Student: The target is a DUF5615 domain-containing protein from Thermus: MRLLLDENVERALFLGLKRRHPGLDVVRVVDVGLGGRSDAEVLEWAAREGRVLVSRDHATLSAEAARRIEEGRPMSGLILLRRGVGVGRILEDLELLLTAARPGELENAILYLPF

The starting nanobody is: EVQLVESGGGLVQPGGSLTLSCAASGSTFRIYEAAWYRQAPGKKRELVAGIFDNGLTAYADSVKGRFTISRDNAKNSVYLQMNSLRAEDTAVYYCAVEDESDPFDYHWGQGTLVTVSS

Computed backbone of the complex, before any changes:
Amino acid sequence: MRLLLDENVERALFLGLKRRHPGLDVVRVVDVGLGGRSDAEVLEWAAREGRVLVSRDHATLSAEAARRIEEGRPMSGLILLRRGVGVGRILEDLELLLTAARPGELENAILYLPF
Amino acid sequence: EVQLVESGGGLVQPGGSLTLSCAASGSTFRIYEAAWYRQAPGKKRELVAGIFDNGLTAYADSVKGRFTISRDNAKNSVYLQMNSLRAEDTAVYYCAVEDESDPFDYHWGQGTLVTVSS
């Protein structure tokens, strides 16, 4: 699974993922030159790169992802992080998802974490 | 208004099986994501199993291979099949569900007790 962390995701989550899973392919929007881009642009880039997008931006991003699916434009998956939940709890559930999901199982899916 | 009713708990011997049910009432409510949690006396509540809208499931390591979460969208219900039960599975089990129309509106059941004892 290849991840893209949106601009609003805590650096601590990124560092935690890299520490606990050093072989995990995870990059941040700010590190790939997408800082300040629209949700549509980020989703399009993630889809072209085969990356699952992780974000805390629920309202506009979920609507844009739903429109993309309705228009028949694929995406590799979207993980939305619930408000008011710390990085530690998110890491636990994200790791469960990383071990449970098979290749392609998140295509065109919108998931909320933690449980 | 949404109400969650858990059922299926009880006393069972080690190695036995139980099926827990969680039914959502309130005909306008549709389950988006659901989970089962458990809490044993003196311990913090822990995730047992979760199921996403797309059918993907995840399990705590302690129950993998023994427990199966499932859903029936027509009945607005979530189930936990528990097999090969052990004494350490004794706990109050809670369902937690998310409404499709508001994925931040998390609803909890009242809990159902599972006791695994000789």

Tutor: All structures and outcomes here are a model's predictions, plausible but not confirmed by measurement.

Student: Numbering sequentially along each chain, what does Y106L do in the binder's CDR3?

Tutor: Tyr106 rests against target Phe115. The variant scores below the start, which remains the current lead. It has no reliable pose, but leucine may cover Phe115 less well in this setting.

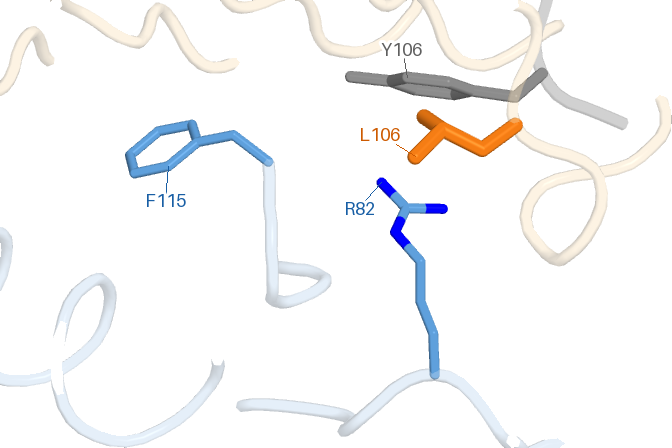
Y106L near target Arg82 and Phe115, with the old side chain gray, the new one orange and target residues blue. Only one of the repeated predictions is pictured each time, with dashes for its possible hydrogen bonds; only those that persist from model to model count as bonds in the text.

Student: What about E33F in CDR1?

Tutor: Glu33 forms a salt bridge with target Arg82, lies against target Tyr112 and hydrogen-bonds to its backbone. This variant is a far poorer predicted binder. Its placement is uncertain, but phenylalanine's side chain can make neither polar interaction, which probably matters.

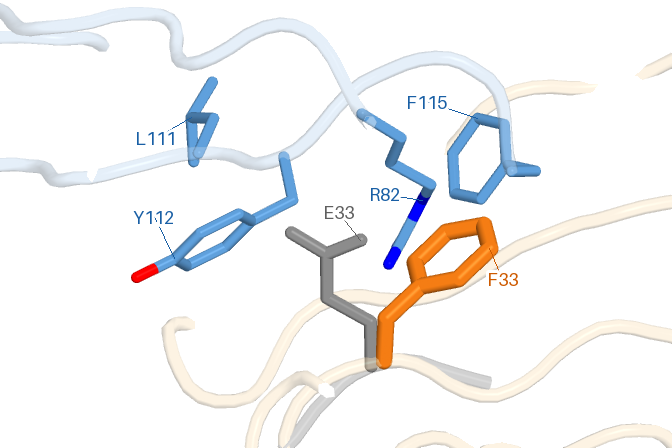
E33F overlaid on the earlier pose, beside target Arg82 and Tyr112.

Student: And F52R in CDR2?

Tutor: Phe52 nestles among target Leu97, Leu111, Leu113 and Phe115. With arginine, the nanobody is predicted to bind much more weakly. No dependable pose emerges, though burying a charge in that hydrophobic patch is likely costly.

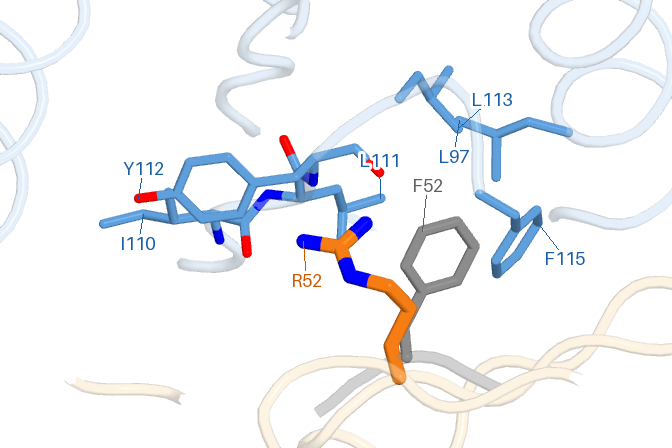
F52R overlaid on the earlier pose, among target Leu97, Leu111, Leu113 and Phe115.

Student: How does G50W fare?

Tutor: Gly50, in CDR2, only grazes target Phe115. The variant scores far below the current lead. Its contacts are unresolved; there may simply be no room for tryptophan.

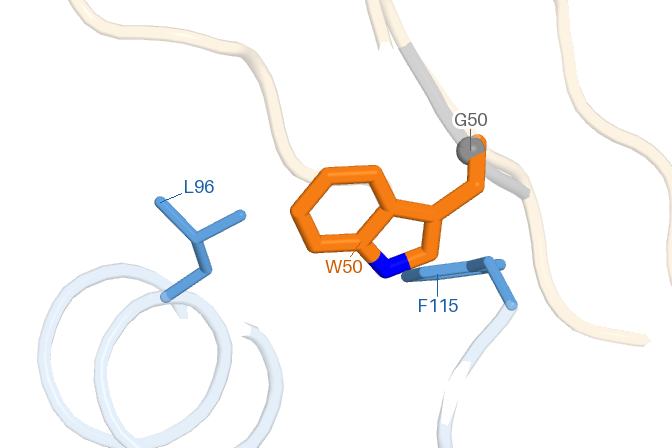
G50W overlaid on the earlier pose, near target Leu96 and Phe115.

Student: What happens with A34F+G50V?

Tutor: Like Gly50, CDR1's Ala34 hardly reaches target Phe115. The pair gives a much poorer predicted binder, with no trustworthy pose. Crowding is plausible, but this variant cannot separate the two substitutions.

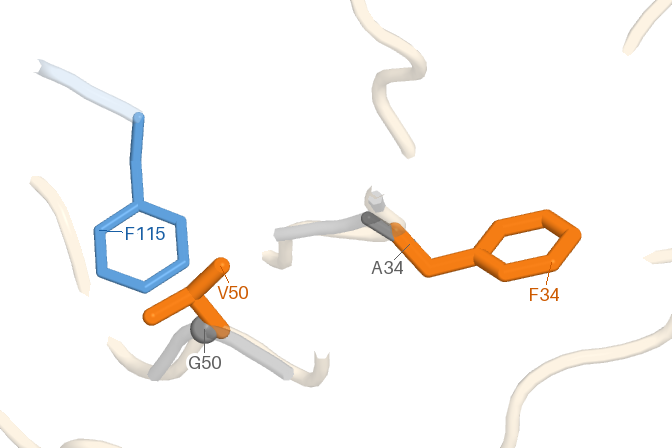
A34F+G50V overlaid on the earlier pose, with target Phe115.

Student: And F52I+Y59V, both in CDR2?

Tutor: Phe52 covers the target's hydrophobic patch, while Tyr59 just brushes target Leu96. Predicted binding is far weaker. The geometry is uncertain, and losing either aromatic ring could be responsible.

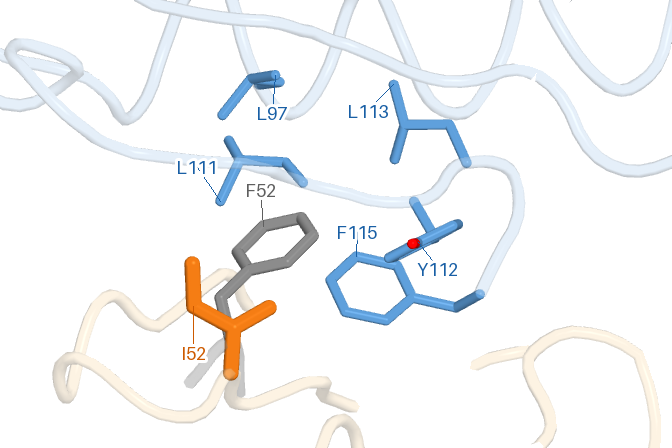
F52I overlaid on the earlier pose, facing target Leu97, Leu111, Leu113 and Phe115.

Student: What does Y59F do?

Tutor: It removes the hydroxyl from Tyr59, which has only that marginal contact with target Leu96. The variant scores below the current lead. It cannot be placed reliably, and the contacts don't explain the drop.

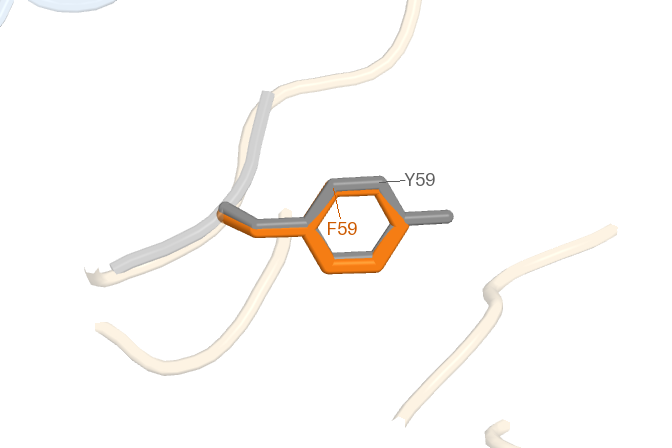
Y59F overlaid on the earlier pose, with no target residue close enough to draw.

Student: How about F52L?

Tutor: This replaces the ring touching the target's three leucines and Phe115, and the variant is a far poorer predicted binder. No clear pose results. Since leucine is also hydrophobic, the patch seems to need phenylalanine's size or flat shape too.

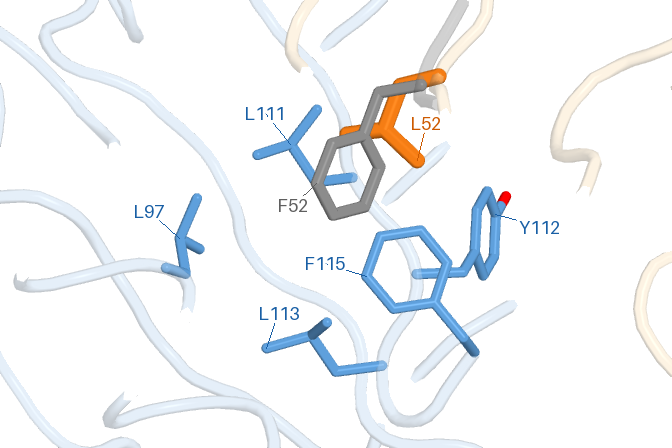
F52L overlaid on the earlier pose, beside target Leu97, Leu111, Leu113 and Phe115.

Student: What about F104E in CDR3?

Tutor: Phe104 leans on target Arg82 and Tyr112. The variant is predicted to bind more tightly and becomes the current lead. Glu104 lies against target His58 and Arg83, hydrogen-bonding to the first and forming a salt bridge with the second. Binder Glu98 also gains contact with target Tyr112, and binder Tyr106 a hydrogen bond to the target's Phe115 backbone. Reaching His58 and Arg83 with a polar side chain probably helps.

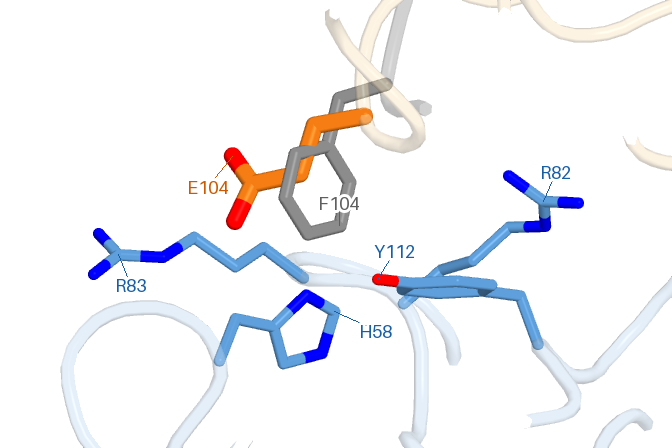
F104E with target His58, Arg82, Arg83 and Tyr112.

Student: And Y32F+G50A?

Tutor: Tyr32, in CDR1, hydrogen-bonds to the backbone of target Ile110 and touches target Tyr112; Gly50 skims target Phe115. This pair scores far below the current lead and lacks a convincing pose. The missing hydroxyl, the added methyl or both could be to blame.

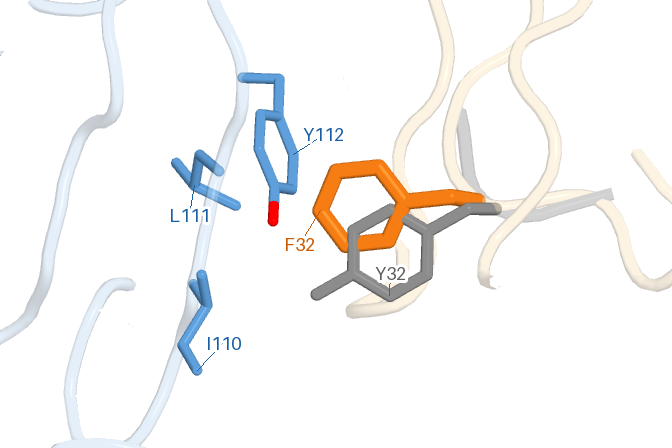
Y32F overlaid on the earlier pose, alongside target Ile110, Leu111 and Tyr112.

Student: What does E98S do?

Tutor: Glu98, in CDR3, has a salt bridge to target Arg82 and contacts target Tyr112. The variant is a better predicted binder and takes over as the current lead. Ser98 makes no lasting target contact. Binder Glu104 gains a backbone hydrogen bond to Arg82, while binder Tyr106 loses its bond to the target's Phe115 backbone. These contacts don't clearly explain the gain; perhaps, with binder Glu33 already pairing with Arg82, serine relieves a crowding of negative charges.

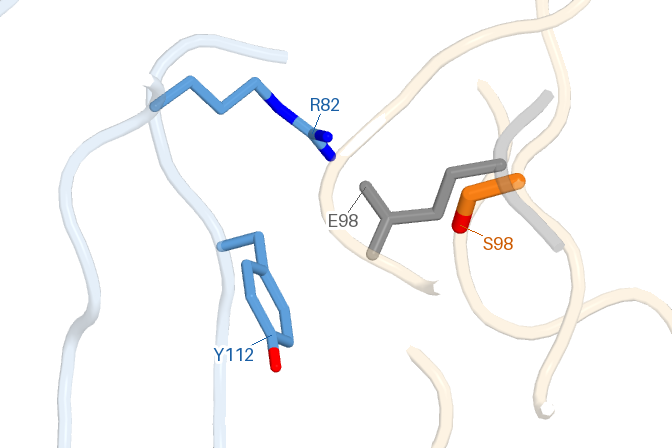
E98S near target Arg82 and Tyr112.

Student: How does G50V fare by itself?

Tutor: Gly50 makes only glancing contact with target Phe115. With valine, predicted binding is much weaker. Val50 does press against Phe115, but binder Phe52 loses target Leu97 and Leu113, and binder Ala58 loses Phe115. The added side chain seems to act as a wedge, holding its neighbours off the target.

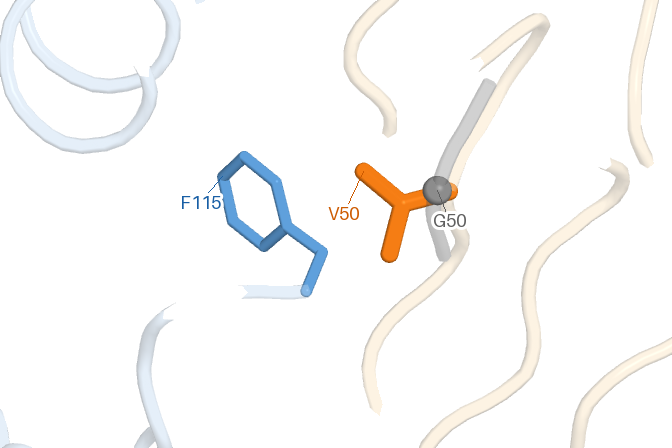
G50V beside target Phe115.

Student: What about A58I+Y106L?

Tutor: Ala58, in CDR2, touches target Leu96 and Phe115, and Tyr106 now touches target Arg82 and Phe115. The variant scores above the current lead, so both substitutions carry forward. Ile58 keeps alanine's contacts and adds target Asp93 and Leu97, Leu106 keeps tyrosine's partners, and binder Glu33 gains contact with Phe115. Fuller packing against the target's helix is a plausible reason, since Y106L alone scores below the start, but no variant isolates A58I.

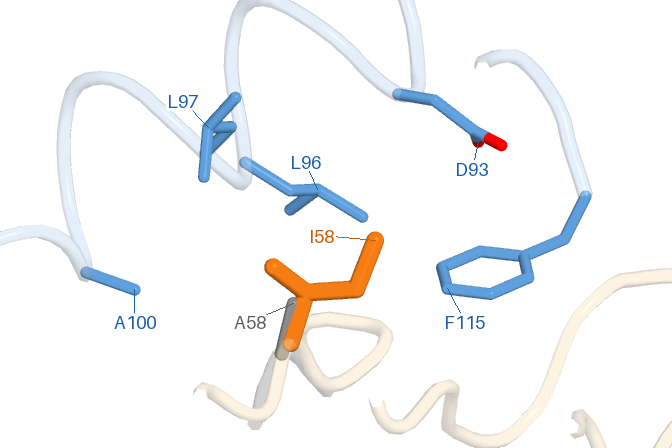
A58I with target Asp93, Leu96, Leu97, Ala100 and Phe115.

Student: And L106F?

Tutor: Binder Leu106 sits against target Arg82 and Phe115. The variant scores about level with the current lead, so leucine stays. Phenylalanine meets the same two residues, suggesting that either hydrophobic side chain serves here.

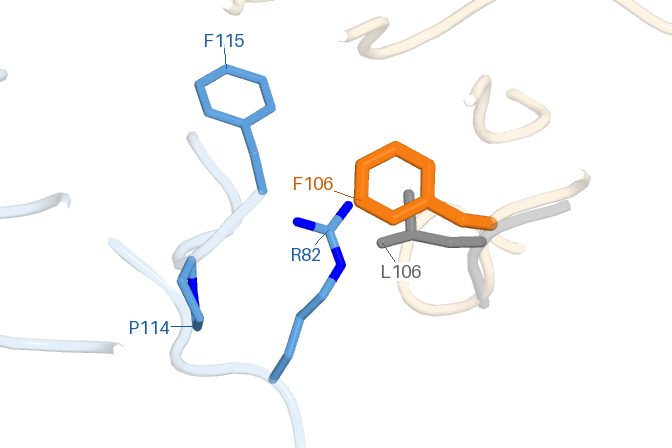
L106F near target Arg82, Pro114 and Phe115.

Student: What happens with F52M?

Tutor: Phe52 still spans target Leu97, Leu111, Leu113 and Phe115. Methionine makes a poorer predicted binder. It retains only Leu111 and Phe115, while binder Ile58 loses Leu97 and binder Glu33 and Leu106 lose Phe115. New contacts from Glu33 to Leu111 and from binder Tyr37 to target Arg89 apparently don't compensate. A flexible chain probably fills this patch less fully than a ring.

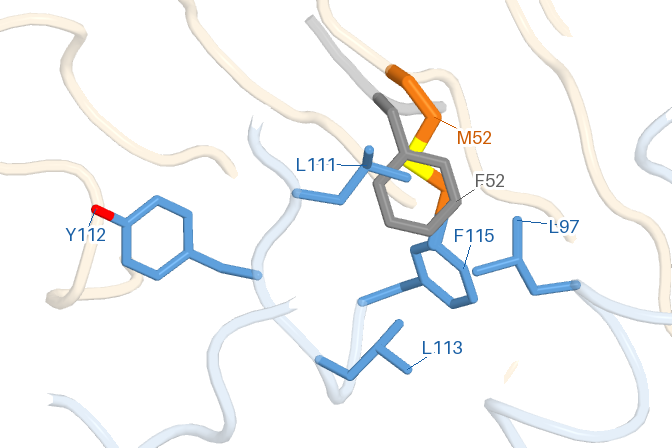
F52M among target Leu97, Leu111, Leu113 and Phe115.

Student: How about E104Y?

Tutor: Glu104 hydrogen-bonds with target His58, Arg82 and Arg83, and has its salt bridge to Arg83. Predicted binding is essentially unchanged, and glutamate stays. Tyr104 gives up the salt bridge and the His58 bond, but keeps both bonds involving backbone and lies against all three residues plus target Tyr112. Binder Leu56 also gains target Ala100. Broader packing may therefore stand in for charge pairing.

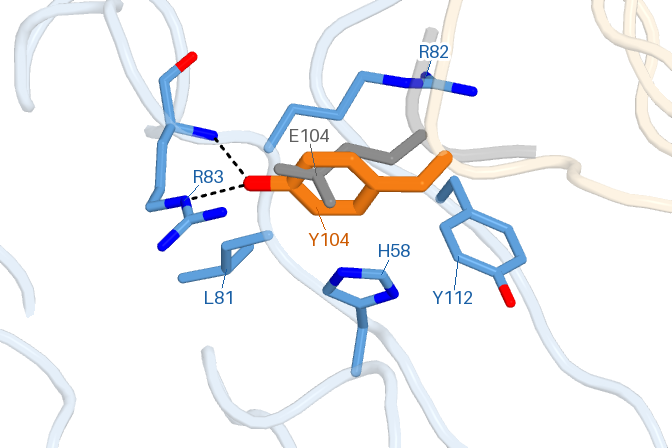
E104Y with target His58, Arg82, Arg83 and Tyr112.

Student: And A35W in CDR1?

Tutor: Ala35 abuts target Phe115. The variant is predicted to bind far more weakly. Trp35 still touches Phe115, but binder Glu33, Phe52 and Leu56 lose target Phe115, Leu113 and Leu97, respectively. Its bulk likely pushes the surfaces apart.

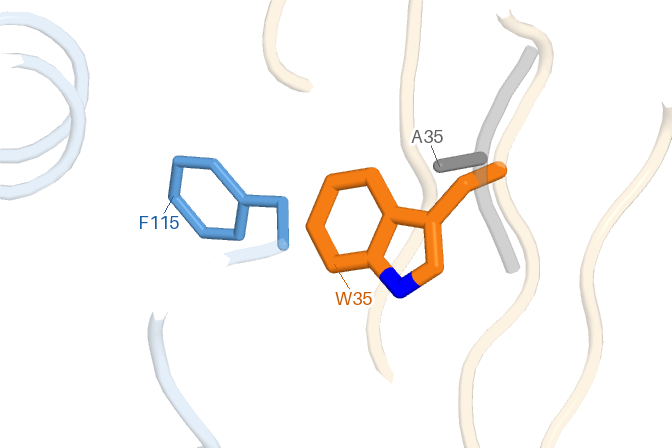
A35W beside target Phe115.

Student: Which design is best overall?

Tutor: The one carrying A58I+E98S+F104E+Y106L, which scores far above the start and has a confidently modelled interface.

Its sequence is: EVQLVESGGGLVQPGGSLTLSCAASGSTFRIYEAAWYRQAPGKKRELVAGIFDNGLTIYADSVKGRFTISRDNAKNSVYLQMNSLRAEDTAVYYCAVSDESDPEDLHWGQGTLVTVSS

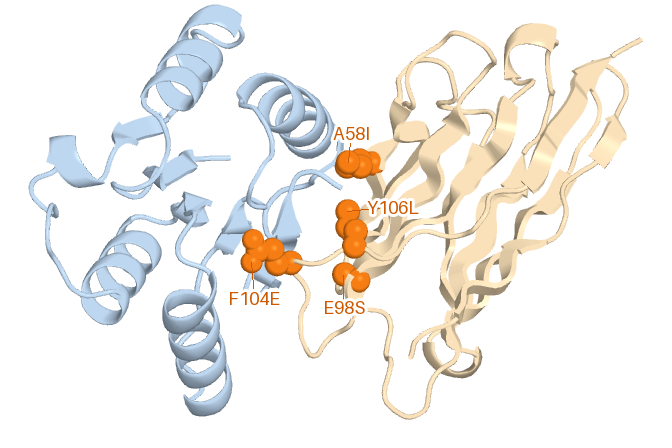
The final complex, with the target pale blue, the binder pale orange and the side chains of A58I+E98S+F104E+Y106L as orange spheres.

Student: So what does this target want from a binder?

Tutor: The predictions favor a close hydrophobic fit around target Phe115 and the nearby leucines. On the binder, that means phenylalanine at 52, supported by Leu56, Ile58, the framework's Leu47, and leucine or phenylalanine at 106. Small residues, Ala35 and Gly50, appear to let those surfaces meet.

They also favor polar partners around that patch. Binder Glu33 pairs with target Arg82, and binder Tyr37 hydrogen-bonds to target Arg89. Binder Tyr32, Glu33, Tyr37 and Asn54 bond to the target backbone at Ile110, Tyr112, Phe115 and Glu105, respectively. At binder position 104, either glutamate or tyrosine suits target His58 and Arg83, while at 98 serine is preferred to glutamate despite the lost salt bridge.

The binder changes they disfavor are adding bulk at 35 or 50, replacing the ring at 52 with a charged or aliphatic chain, trading Glu33 for phenylalanine, and removing the hydroxyl of Tyr59.